# Nanobody recognition of an endonuclease surface

Target, an endonuclease: MNRDERVLRALVDAHGRTYAEEAGIRLRDTPQPLYRLLVLAQLLSARIRGSVAVATARALHEAGLRDPRRMGGTGRQRRVDALGRGGYRRYDERTASQLTEAAGLLTERWGGDLRRLRQEADGEATALRRLLQEFPGVGPTGADIFLREAQRVWPEVAPYLDRKALQGADRLGLPQDPDRLVELAGETEPAVLAAALVRAAVDRDVVRDCLDRAG

Starting binder, a 122-residue nanobody: EVQLLESGGGLVQPGGSLRLSCAASGFTFSDYTMSWVRQAPGKGPEWVSGIYPRSSYIYYADSVKGRFTISRDNSKNTLYLQMNSLRAEDTAVYYCAKKDTGSDGITITIYRGQGTLVTVSS

A model of the two together, with the target as the first chain:
Amino acid sequence: MNRDERVLRALVDAHGRTYAEEAGIRLRDTPQPLYRLLVLAQLLSARIRGSVAVATARALHEAGLRDPRRMGGTGRQRRVDALGRGGYRRYDERTASQLTEAAGLLTERWGGDLRRLRQEADGEATALRRLLQEFPGVGPTGADIFLREAQRVWPEVAPYLDRKALQGADRLGLPQDPDRLVELAGETEPAVLAAALVRAAVDRDVVRDCLDRAG
Amino acid sequence: EVQLLESGGGLVQPGGSLRLSCAASGFTFSDYTMSWVRQAPGKGPEWVSGIYPRSSYIYYADSVKGRFTISRDNSKNTLYLQMNSLRAEDTAVYYCAKKDTGSDGITITIYRGQGTLVTVSS
Repeated sequence: MNRDERVLRALVDAHGRTYAEEAGIRLRDTPQPLYRLLVLAQLLSARIRGSVAVATARALHEAGLRDPRRMGGTGRQRRVDALGRGGYRRYDERTASQLTEAAGLLTERWGGDLRRLRQEADGEATALRRLLQEFPGVGPTGADIFLREAQRVWPEVAPYLDRKALQGADRLGLPQDPDRLVELAGETEPAVLAAALVRAAVDRDVVRDCLDRAG
Repeated sequence: EVQLLESGGGLVQPGGSLRLSCAASGFTFSDYTMSWVRQAPGKGPEWVSGIYPRSSYIYYADSVKGRFTISRDNSKNTLYLQMNSLRAEDTAVYYCAKKDTGSDGITITIYRGQGTLVTVSS
């Protein structure tokens, strides 16, 4: 096993948990888990700690805000309170409004079902990326987060190893080449690979741990 | 120049089987993930199955799991799809596809052949 394979194996073994898994989302190609992922992607794209974004996504779920109908039908203060229980206090009023608006758009345009958005994209990853950005609070970063996670159940976008994932590879001294990284990853599915690489991109302790384990 | 040539399609009754092949040339076949994509009349493309360069990871669409088997022979530059227990809804043009992921990690160029028609009808 060469050096690059050892480093990638160490990364995946120790840090190969997807963000959806961390947030308690059993991701399937069905409406509710996909909606939960959209909310998580919006929160992770905010300028807050990832742990706060994950905790907030869990708090919204625990408060019963699990689908666009419930998200849109709940009073604004309940959304703000749920954000606060997750530790998300800065810009919580704006985020609460964006969640309502996004739930409305999803309901009106795609019947509450992100699989209809997938169908509109007609098998094209770039179309998916563009359509996701129509949601209030979801920009390029949020769309990339969603697609990195969703490639587990939406294989048309795999491998999705965006700039953040490639930055993680660079920090580990790995090739910044998506097709080469897939080859090095062996049996590791693309969503797990992408999440592990992103963790190396955002946390120097992950890089240090991974290199120590490979060494 | 990337060239992909699908073959093995035809007319088959429900419950029947077909084996599709894709001859590849113009690139180092063993270095790339290969996929089968199908397109039924009036519908968008569906990514049916994919296989990693060393056959180390394989995915299937839920609609075909347990009925279809993807494989590759890197020594012959050939991709295969064994289709069993065929249903009317499997009727489509089937394409062999190679994905090139750009340096940005999200721009994807898809190379595919002209396809082979599979018709499942009584």

The site combines helical and loop residues of the target. A stretch from Pro155 to Asp162 offers backbone groups and nonpolar surface, while Pro178, Val182 and Pro190 lie among the acidic Asp179, Glu183, Glu187 and Glu189. Both chains are numbered sequentially, without an antibody numbering scheme.

Of the binder's recognition loops, CDR2 covers the target from Val182 to Pro190, CDR3 follows the Pro155 to Asp162 stretch and reaches Asp179, and CDR1 lies beside Glu183. The binder's framework contributes Pro45 and Trp47, which rest against target Asp122 and Glu156, respectively.

All structures and binding outcomes here are computed, not measured. Each mutant is built on the running best, initially the starting nanobody, and compared with it.

## The loops and the target backbone

Once Y32V+S103P+G105D is introduced, the nanobody is predicted to become a far weaker binder. Beforehand, binder Tyr32 and Ser103 only graze target Asp179 and Leu166, while binder Gly105 forms a main-chain hydrogen bond with the backbone of target Leu161. The mutant cannot be placed reliably. Losing glycine's flexibility may disturb that pairing, but the substitutions are not separated here.

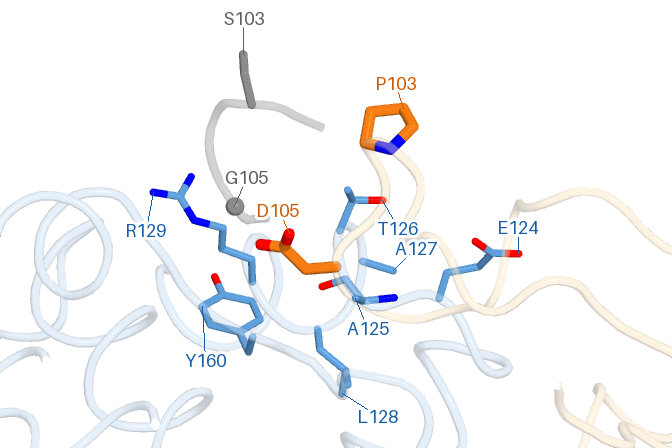
G105D and S103P, overlaid on the earlier pose near target Glu124 to Arg129 and Tyr160, with old side chains gray, new ones orange and target residues blue. Dashes in these pictures mark polar contacts in a single prediction; the description keeps to bonds found in a majority of the models.

By the model's reckoning, the R54N mutant is a much weaker binder than the running best. Arg54 in CDR2 hydrogen-bonds to the backbone of target Glu183, which the shorter asparagine scarcely reaches. Binder Trp47 gains contact with target Pro155, but CDR3 loses its bonds to the backbone of target Pro155 and Leu161. The long arginine may therefore help seat more than its own loop.

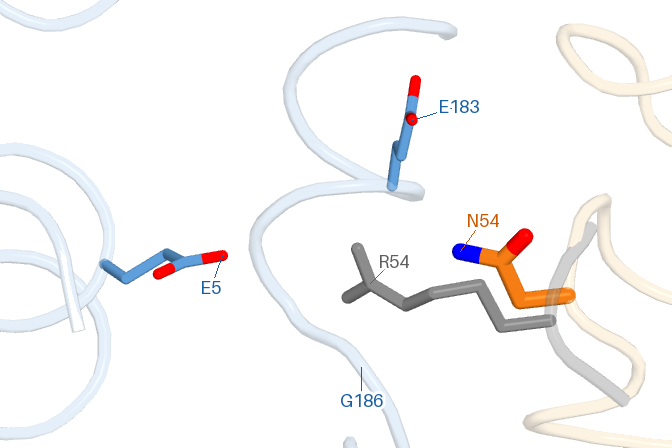
R54N beside target Glu5, Glu183 and Gly186.

Y57M+Y59R+G102A makes predicted binding far weaker. In the running best, binder Tyr57 lies against target Glu189 and Pro190, binder Tyr59 covers target Pro155, and binder Gly102 skims target Pro178. No dependable pose emerges for the mutant. Aromatic faces pair well with proline rings, so removing the tyrosines is a plausible cause. The starting nanobody remains the running best.

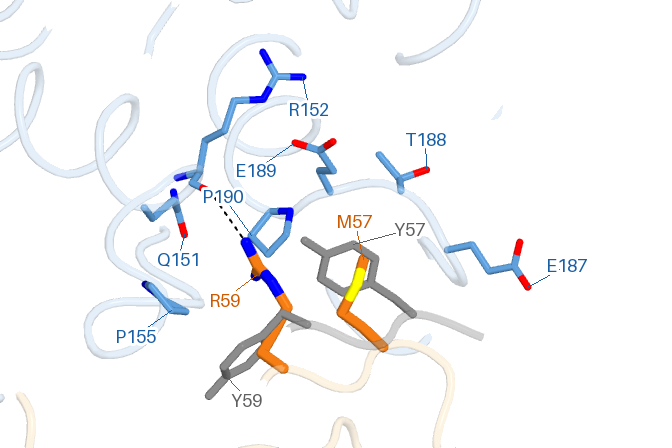
Y57M and Y59R near target Pro155, Glu189 and Pro190.

## The acidic patches and neighbouring prolines

Provided K99M+D100S+I106T is present, the binder's hold on the target is expected to tighten greatly. Binder Lys99 hydrogen-bonds to the backbone of target Pro155, Glu156 and Ala158, whereas methionine rests against Glu156. Binder Asp100 places a negative charge near target Asp179, and serine replaces this likely repulsion with a hydrogen bond. Binder Thr106 keeps isoleucine's contacts with target Tyr160 and Asp162 but gives up Arg129.

Elsewhere, binder Arg54 exchanges its backbone bond to target Glu183 for a salt bridge, and binder Thr101 gains a bond to the backbone of target Pro159. Charge relief is an attractive explanation, although this mutant alone cannot apportion credit. All three substitutions are carried forward as the new running best.

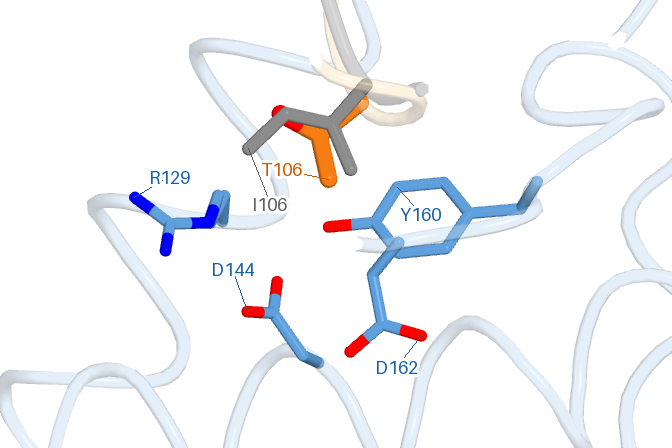
I106T among target Arg129, Asp144, Tyr160 and Asp162.

For Y52N+Y57F+Y59R, the prediction is sharply reduced binding. Binder Tyr52 covers target Val182 and Pro190, whereas asparagine merely brushes Glu183. The nanobody shifts: its Phe57, lacking a hydroxyl, loses the hydrogen bond to target Glu189 and settles against Ala158, Pro159, Val182 and Pro190. Binder Arg59 leaves target Pro155 for the backbone of Ala158. The new contacts apparently cannot replace those of the tyrosines.

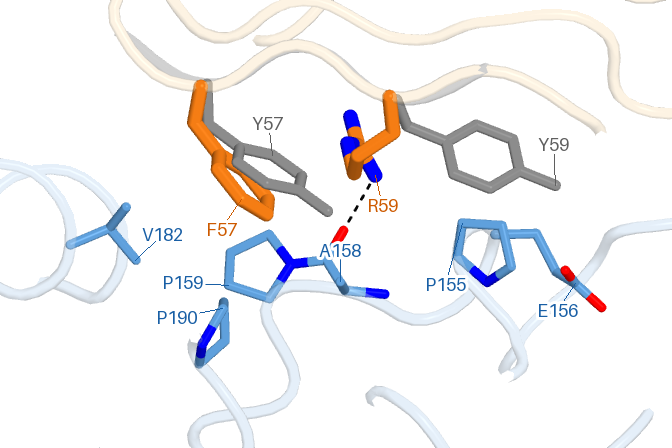
Y57F and Y59R near target Pro155, Ala158, Pro159, Val182 and Pro190, with the old binder overlaid on the new pose.

## CDR3 along the target surface

Once S100R is introduced, the nanobody becomes a much weaker binder in the model. Binder Ser100 hydrogen-bonds to target Asp179, but arginine finds no stable partner, and binder Tyr32 and Thr101 also lose contacts with Asp179. An opposite charge might seem ideal beside a carboxylate, yet arginine is probably too long to use it from this position.

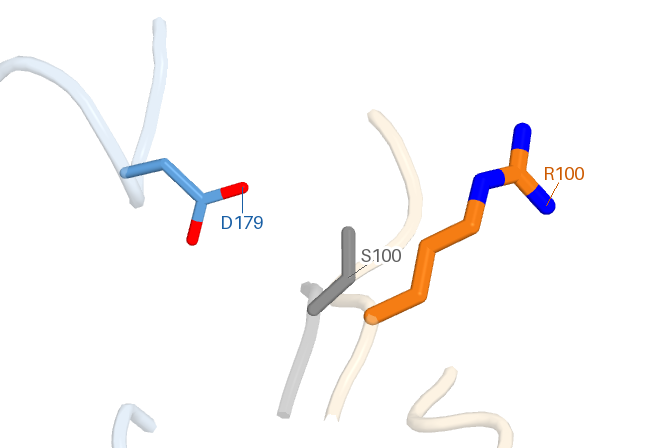
S100R beside target Asp179.

As the model reckons it, the M99L mutant binds far more weakly than the running best. Methionine and leucine both lie against target Glu156, so the contacts do not explain the difference.

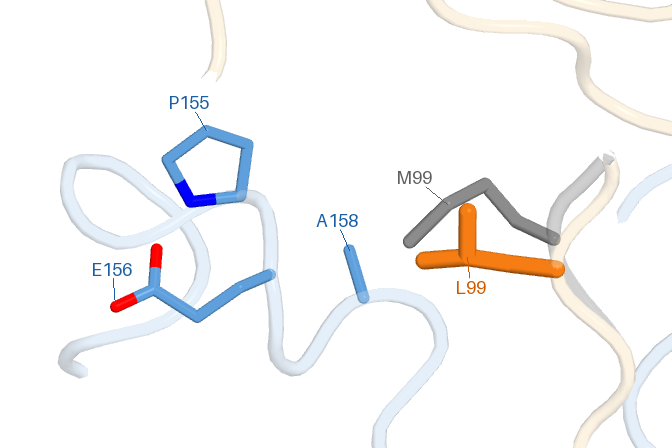
M99L near target Pro155, Glu156 and Ala158.

T106I makes computed binding weaker. The restored isoleucine keeps target Tyr160 and Asp162 and regains Arg129, so an added contact need not be a benefit. This reversal isolates one of the earlier CDR3 substitutions and supports a contribution from binder Thr106. Its smaller, polar side chain may better suit the charged surroundings.

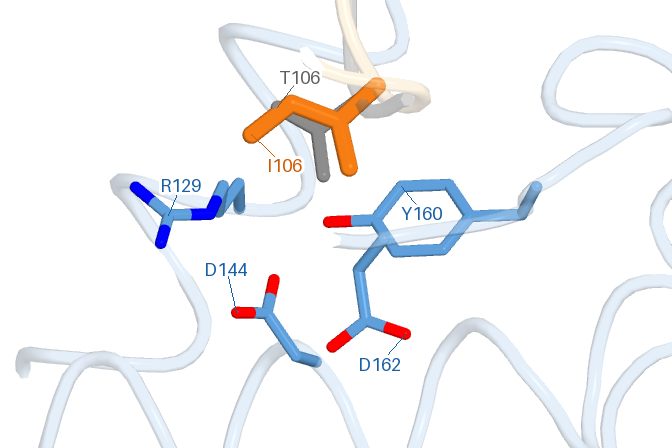
T106I among target Arg129, Asp144, Tyr160 and Asp162.

With D104H present, the binder's hold is predicted to loosen greatly. Binder Asp104 only grazes target Leu161, Asp162, Arg163 and Leu166, and histidine keeps faint contact with Asp162 and Arg163. The clearer losses lie elsewhere: binder Tyr32 and Ser100 lose their contacts with target Asp179, and binder Thr101 its bond to target Pro159. The aspartate may help position the loop, perhaps through attraction to target Arg163.

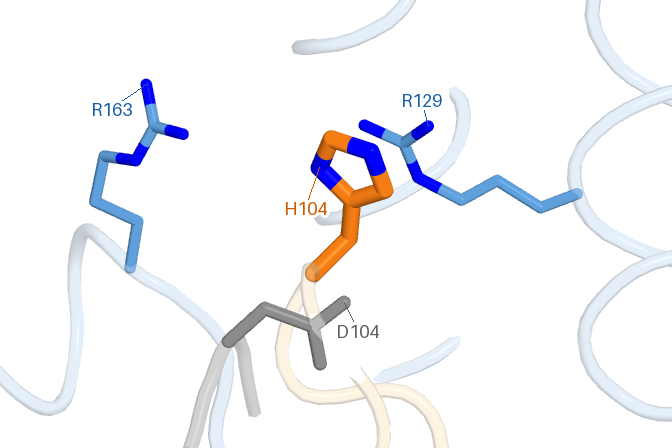
D104H near target Arg129 and Arg163.

The predicted verdict on T101H is reduced binding. Like binder Thr101, histidine bonds to the backbone of target Pro159, rests on Pro178 and hydrogen-bonds to Asp179, and it adds packing against Pro159. However, binder Ser100 loses its bond to target Asp179, and binder Gly105 its pairing with target Leu161. The larger ring seems to be accommodated at its neighbours' expense. The running best is still K99M+D100S+I106T.

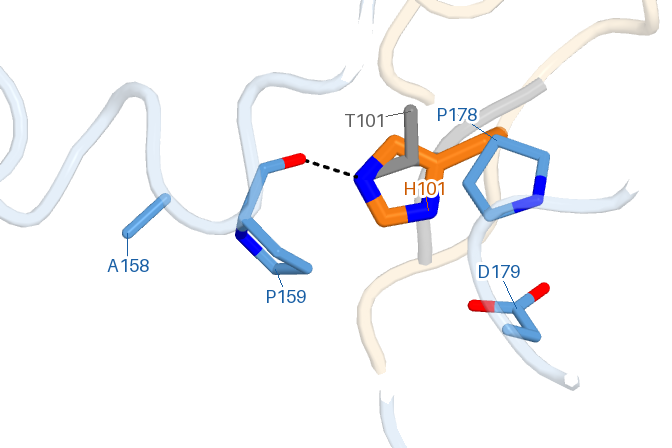
T101H beside target Ala158, Pro159, Pro178 and Asp179.

## CDR1, CDR3 and the target's Asp179 helix

Once D31S is introduced, the nanobody is predicted to become a tighter binder. Asp31 in CDR1 sits close to the like charge of target Glu183. Serine instead hydrogen-bonds to that glutamate, and its backbone bonds to target Arg180. Binder Ser56 and Thr101 also gain packing against target Glu187 and Pro159, respectively. Exchanging repulsion for a hydrogen bond probably explains the gain, and D31S joins the running best.

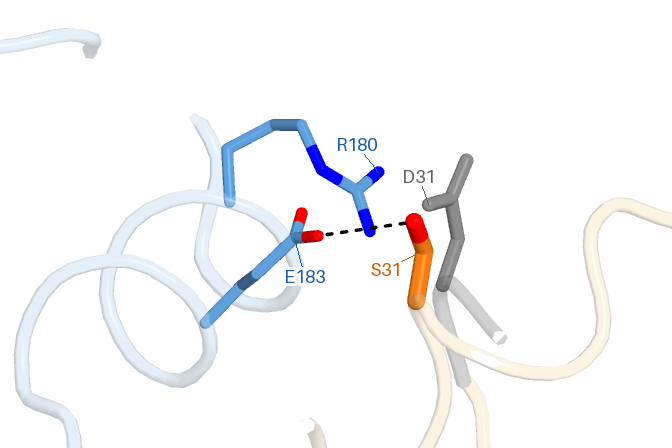
D31S beside target Arg180 and Glu183.

By the model's reckoning, S31Q+S100N+G105K gives a far weaker binder than this running best. The hydrogen bonds of both binder serines disappear: Gln31 has no lasting partner, and Asn100 only skims target Pro159. Binder Lys105 rests on target Ala125 instead of pairing with Leu161, and the whole pose shifts. Larger side chains may be hard to fit here, even when they can donate hydrogen bonds.

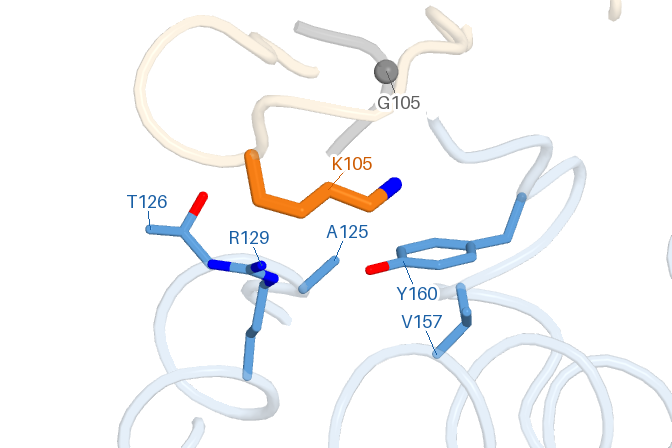
G105K near target Ala125, Arg129 and Tyr160, with the old binder overlaid on the new pose.

S100T makes modelled binding much weaker. Threonine retains a hydroxyl but loses serine's bond to target Asp179, merely brushing that residue, Pro159 and Pro178. Binder Ser31, Tyr52 and Pro53 also lose contacts along the target helix. The added methyl group may prevent the close approach that serine allows, consistent with the result for arginine.

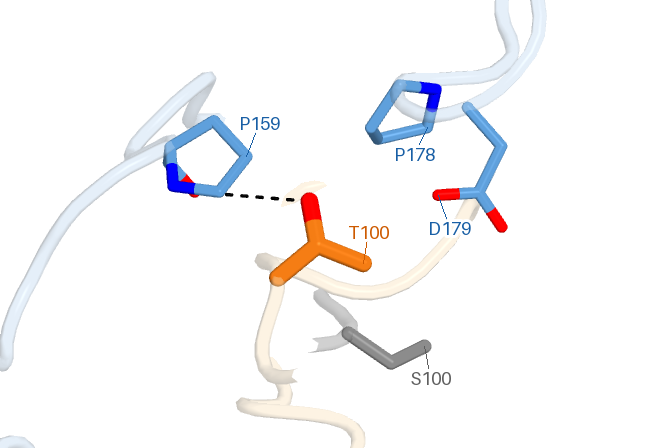
S100T near target Pro159, Pro178 and Asp179.

Provided G105D is present, the binder's hold is expected to loosen greatly. The backbone pairing with target Leu161 vanishes, and the aspartate makes only glancing contact with target Arg129. Binder Ile108 gains target Tyr160, but binder Ser31 and Ser100 lose their hydrogen bonds. Isolated from its partners in the first mutant, this substitution suggests that the loop depends on glycine's small size or backbone freedom.

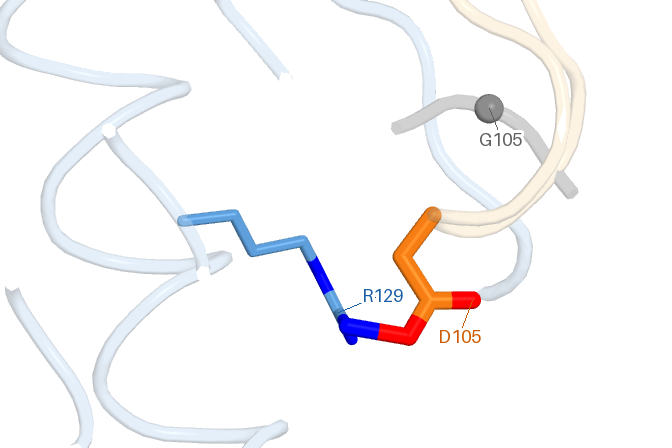
G105D beside target Arg129, with the old binder overlaid on the new pose.

For S30R+S31G+G105R, the model calls for greatly reduced binding. Binder Ser30 has little contact with target Glu183 to lose, but glycine at position 31 removes the hydroxyl that bonds to it. Arginine also replaces the binder glycine paired with target Leu161. With no trustworthy pose the cause stays uncertain, though positive charge alone is evidently insufficient at this acidic site.

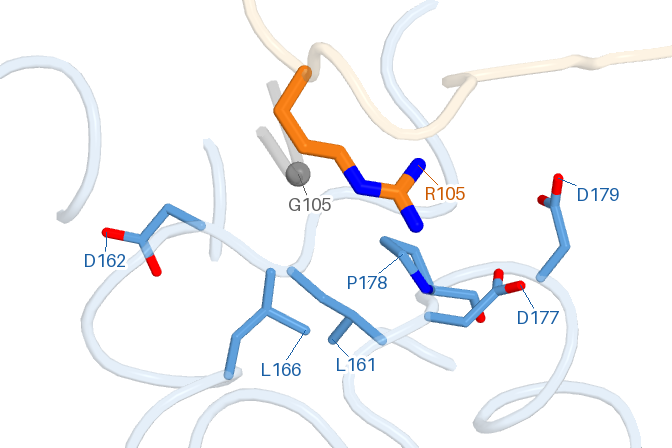
G105R overlaid on the earlier pose near target Leu161, Asp162, Pro178 and Asp179.

## CDR2 and its flanking loops

Once S30N+P53S+T106I is introduced, the nanobody becomes a far weaker binder by prediction. Binder Asn30 makes no persistent contact. Binder Pro53 lies against target Val182 and Glu183, whereas serine only grazes Glu183. Binder Ile106 again reaches target Arg129, while bonds to target Arg180 and Gly186 disappear. T106I is unfavorable alone, and losing the proline's packing may add to the cost.

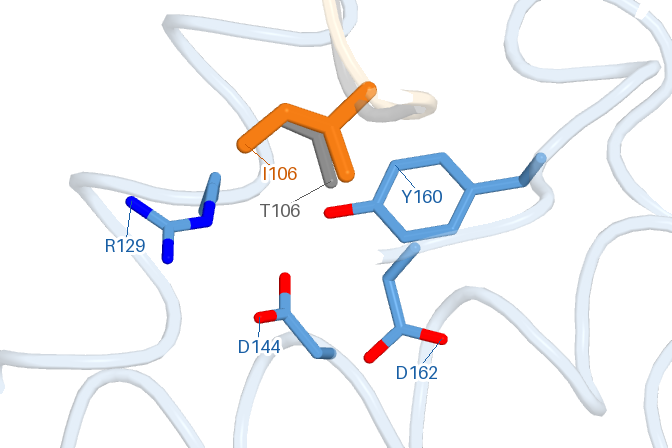
T106I with target Arg129, Asp144, Tyr160 and Asp162.

The model judges S31Q+Y52I+Y57K a much weaker binder than the running best. The substitutions remove the serine bonded to target Glu183 and the aromatic rings covering target Val182, Glu189 and Pro190. The mutant has no reliable placement, so these losses cannot be weighed separately.

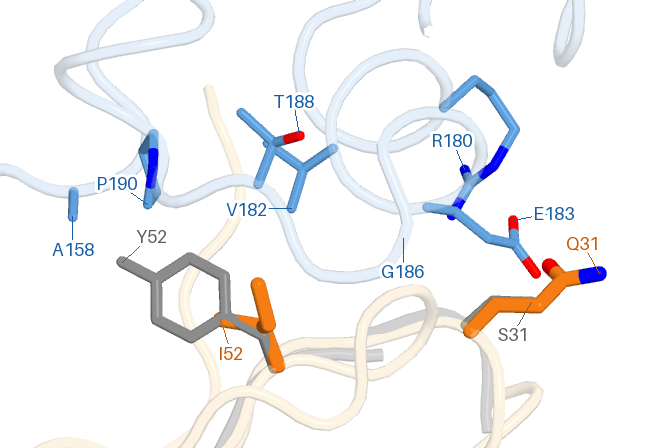
S31Q and Y52I overlaid on the earlier pose near target Arg180, Val182, Glu183 and Pro190.

R54Y+T101L+T106L makes predicted binding far weaker. In the running best, binder Arg54 now forms a salt bridge with target Glu5; tyrosine instead lies against Glu187 and Glu189 in a shifted pose. Binder Leu101 abandons threonine's bonds to target Pro159 and Asp179 for packing along Tyr160 to Asp162. Binder Leu106 leaves target Tyr160 and Asp162, bonding through its backbone to Arg129. Binder Ser31 also loses its bonds. The new packing appears a poor exchange for the polar network.

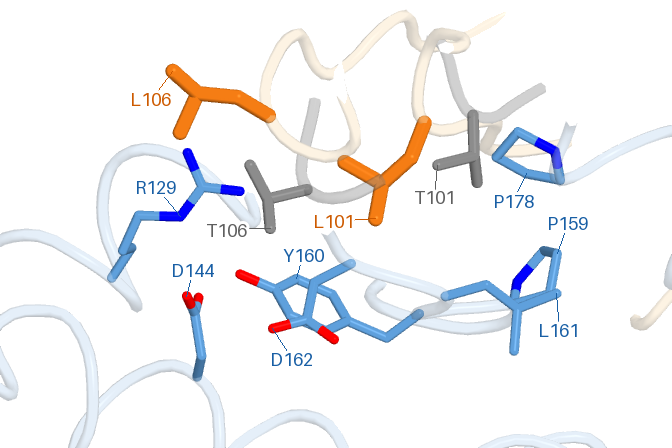
T101L and T106L near target Arg129, Pro159 to Asp162 and Pro178.

## The assembled interface

The overall best is D31S+K99M+D100S+I106T, which has a confidently modelled interface and is predicted to bind far better than the starting nanobody.

Its sequence: EVQLLESGGGLVQPGGSLRLSCAASGFTFSSYTMSWVRQAPGKGPEWVSGIYPRSSYIYYADSVKGRFTISRDNSKNTLYLQMNSLRAEDTAVYYCAKMSTGSDGTTITIYRGQGTLVTVSS

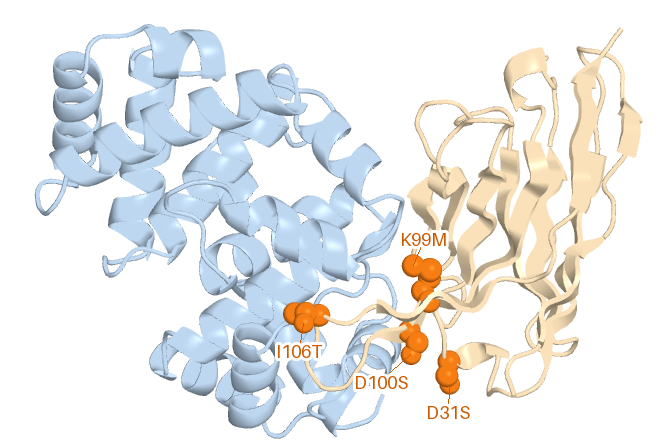
The whole final complex, with the target pale blue, the binder pale orange and the side chains changed by D31S+K99M+D100S+I106T as orange spheres.

The predictions favor small, neutral hydrogen-bond donors facing the target's acidic helix: binder Ser31 for target Glu183, and binder Ser100 for target Asp179. Elsewhere in CDR3, they prefer Met99 to leucine, Thr101 and Asp104 to histidine, and Thr106 to isoleucine, with Gly105 left free to pair with the target backbone at Leu161.

In CDR2, they favor the long, basic Arg54 and the rings of Tyr52, Pro53, Tyr57 and Tyr59, which cover target Pro155, Val182 and Pro190, although the evidence for these rings comes only from combined substitutions. They argue against acids at binder positions 31 and probably 100, anything larger than serine at 100, replacement of Gly105, and extra packing gained at the cost of existing hydrogen bonds.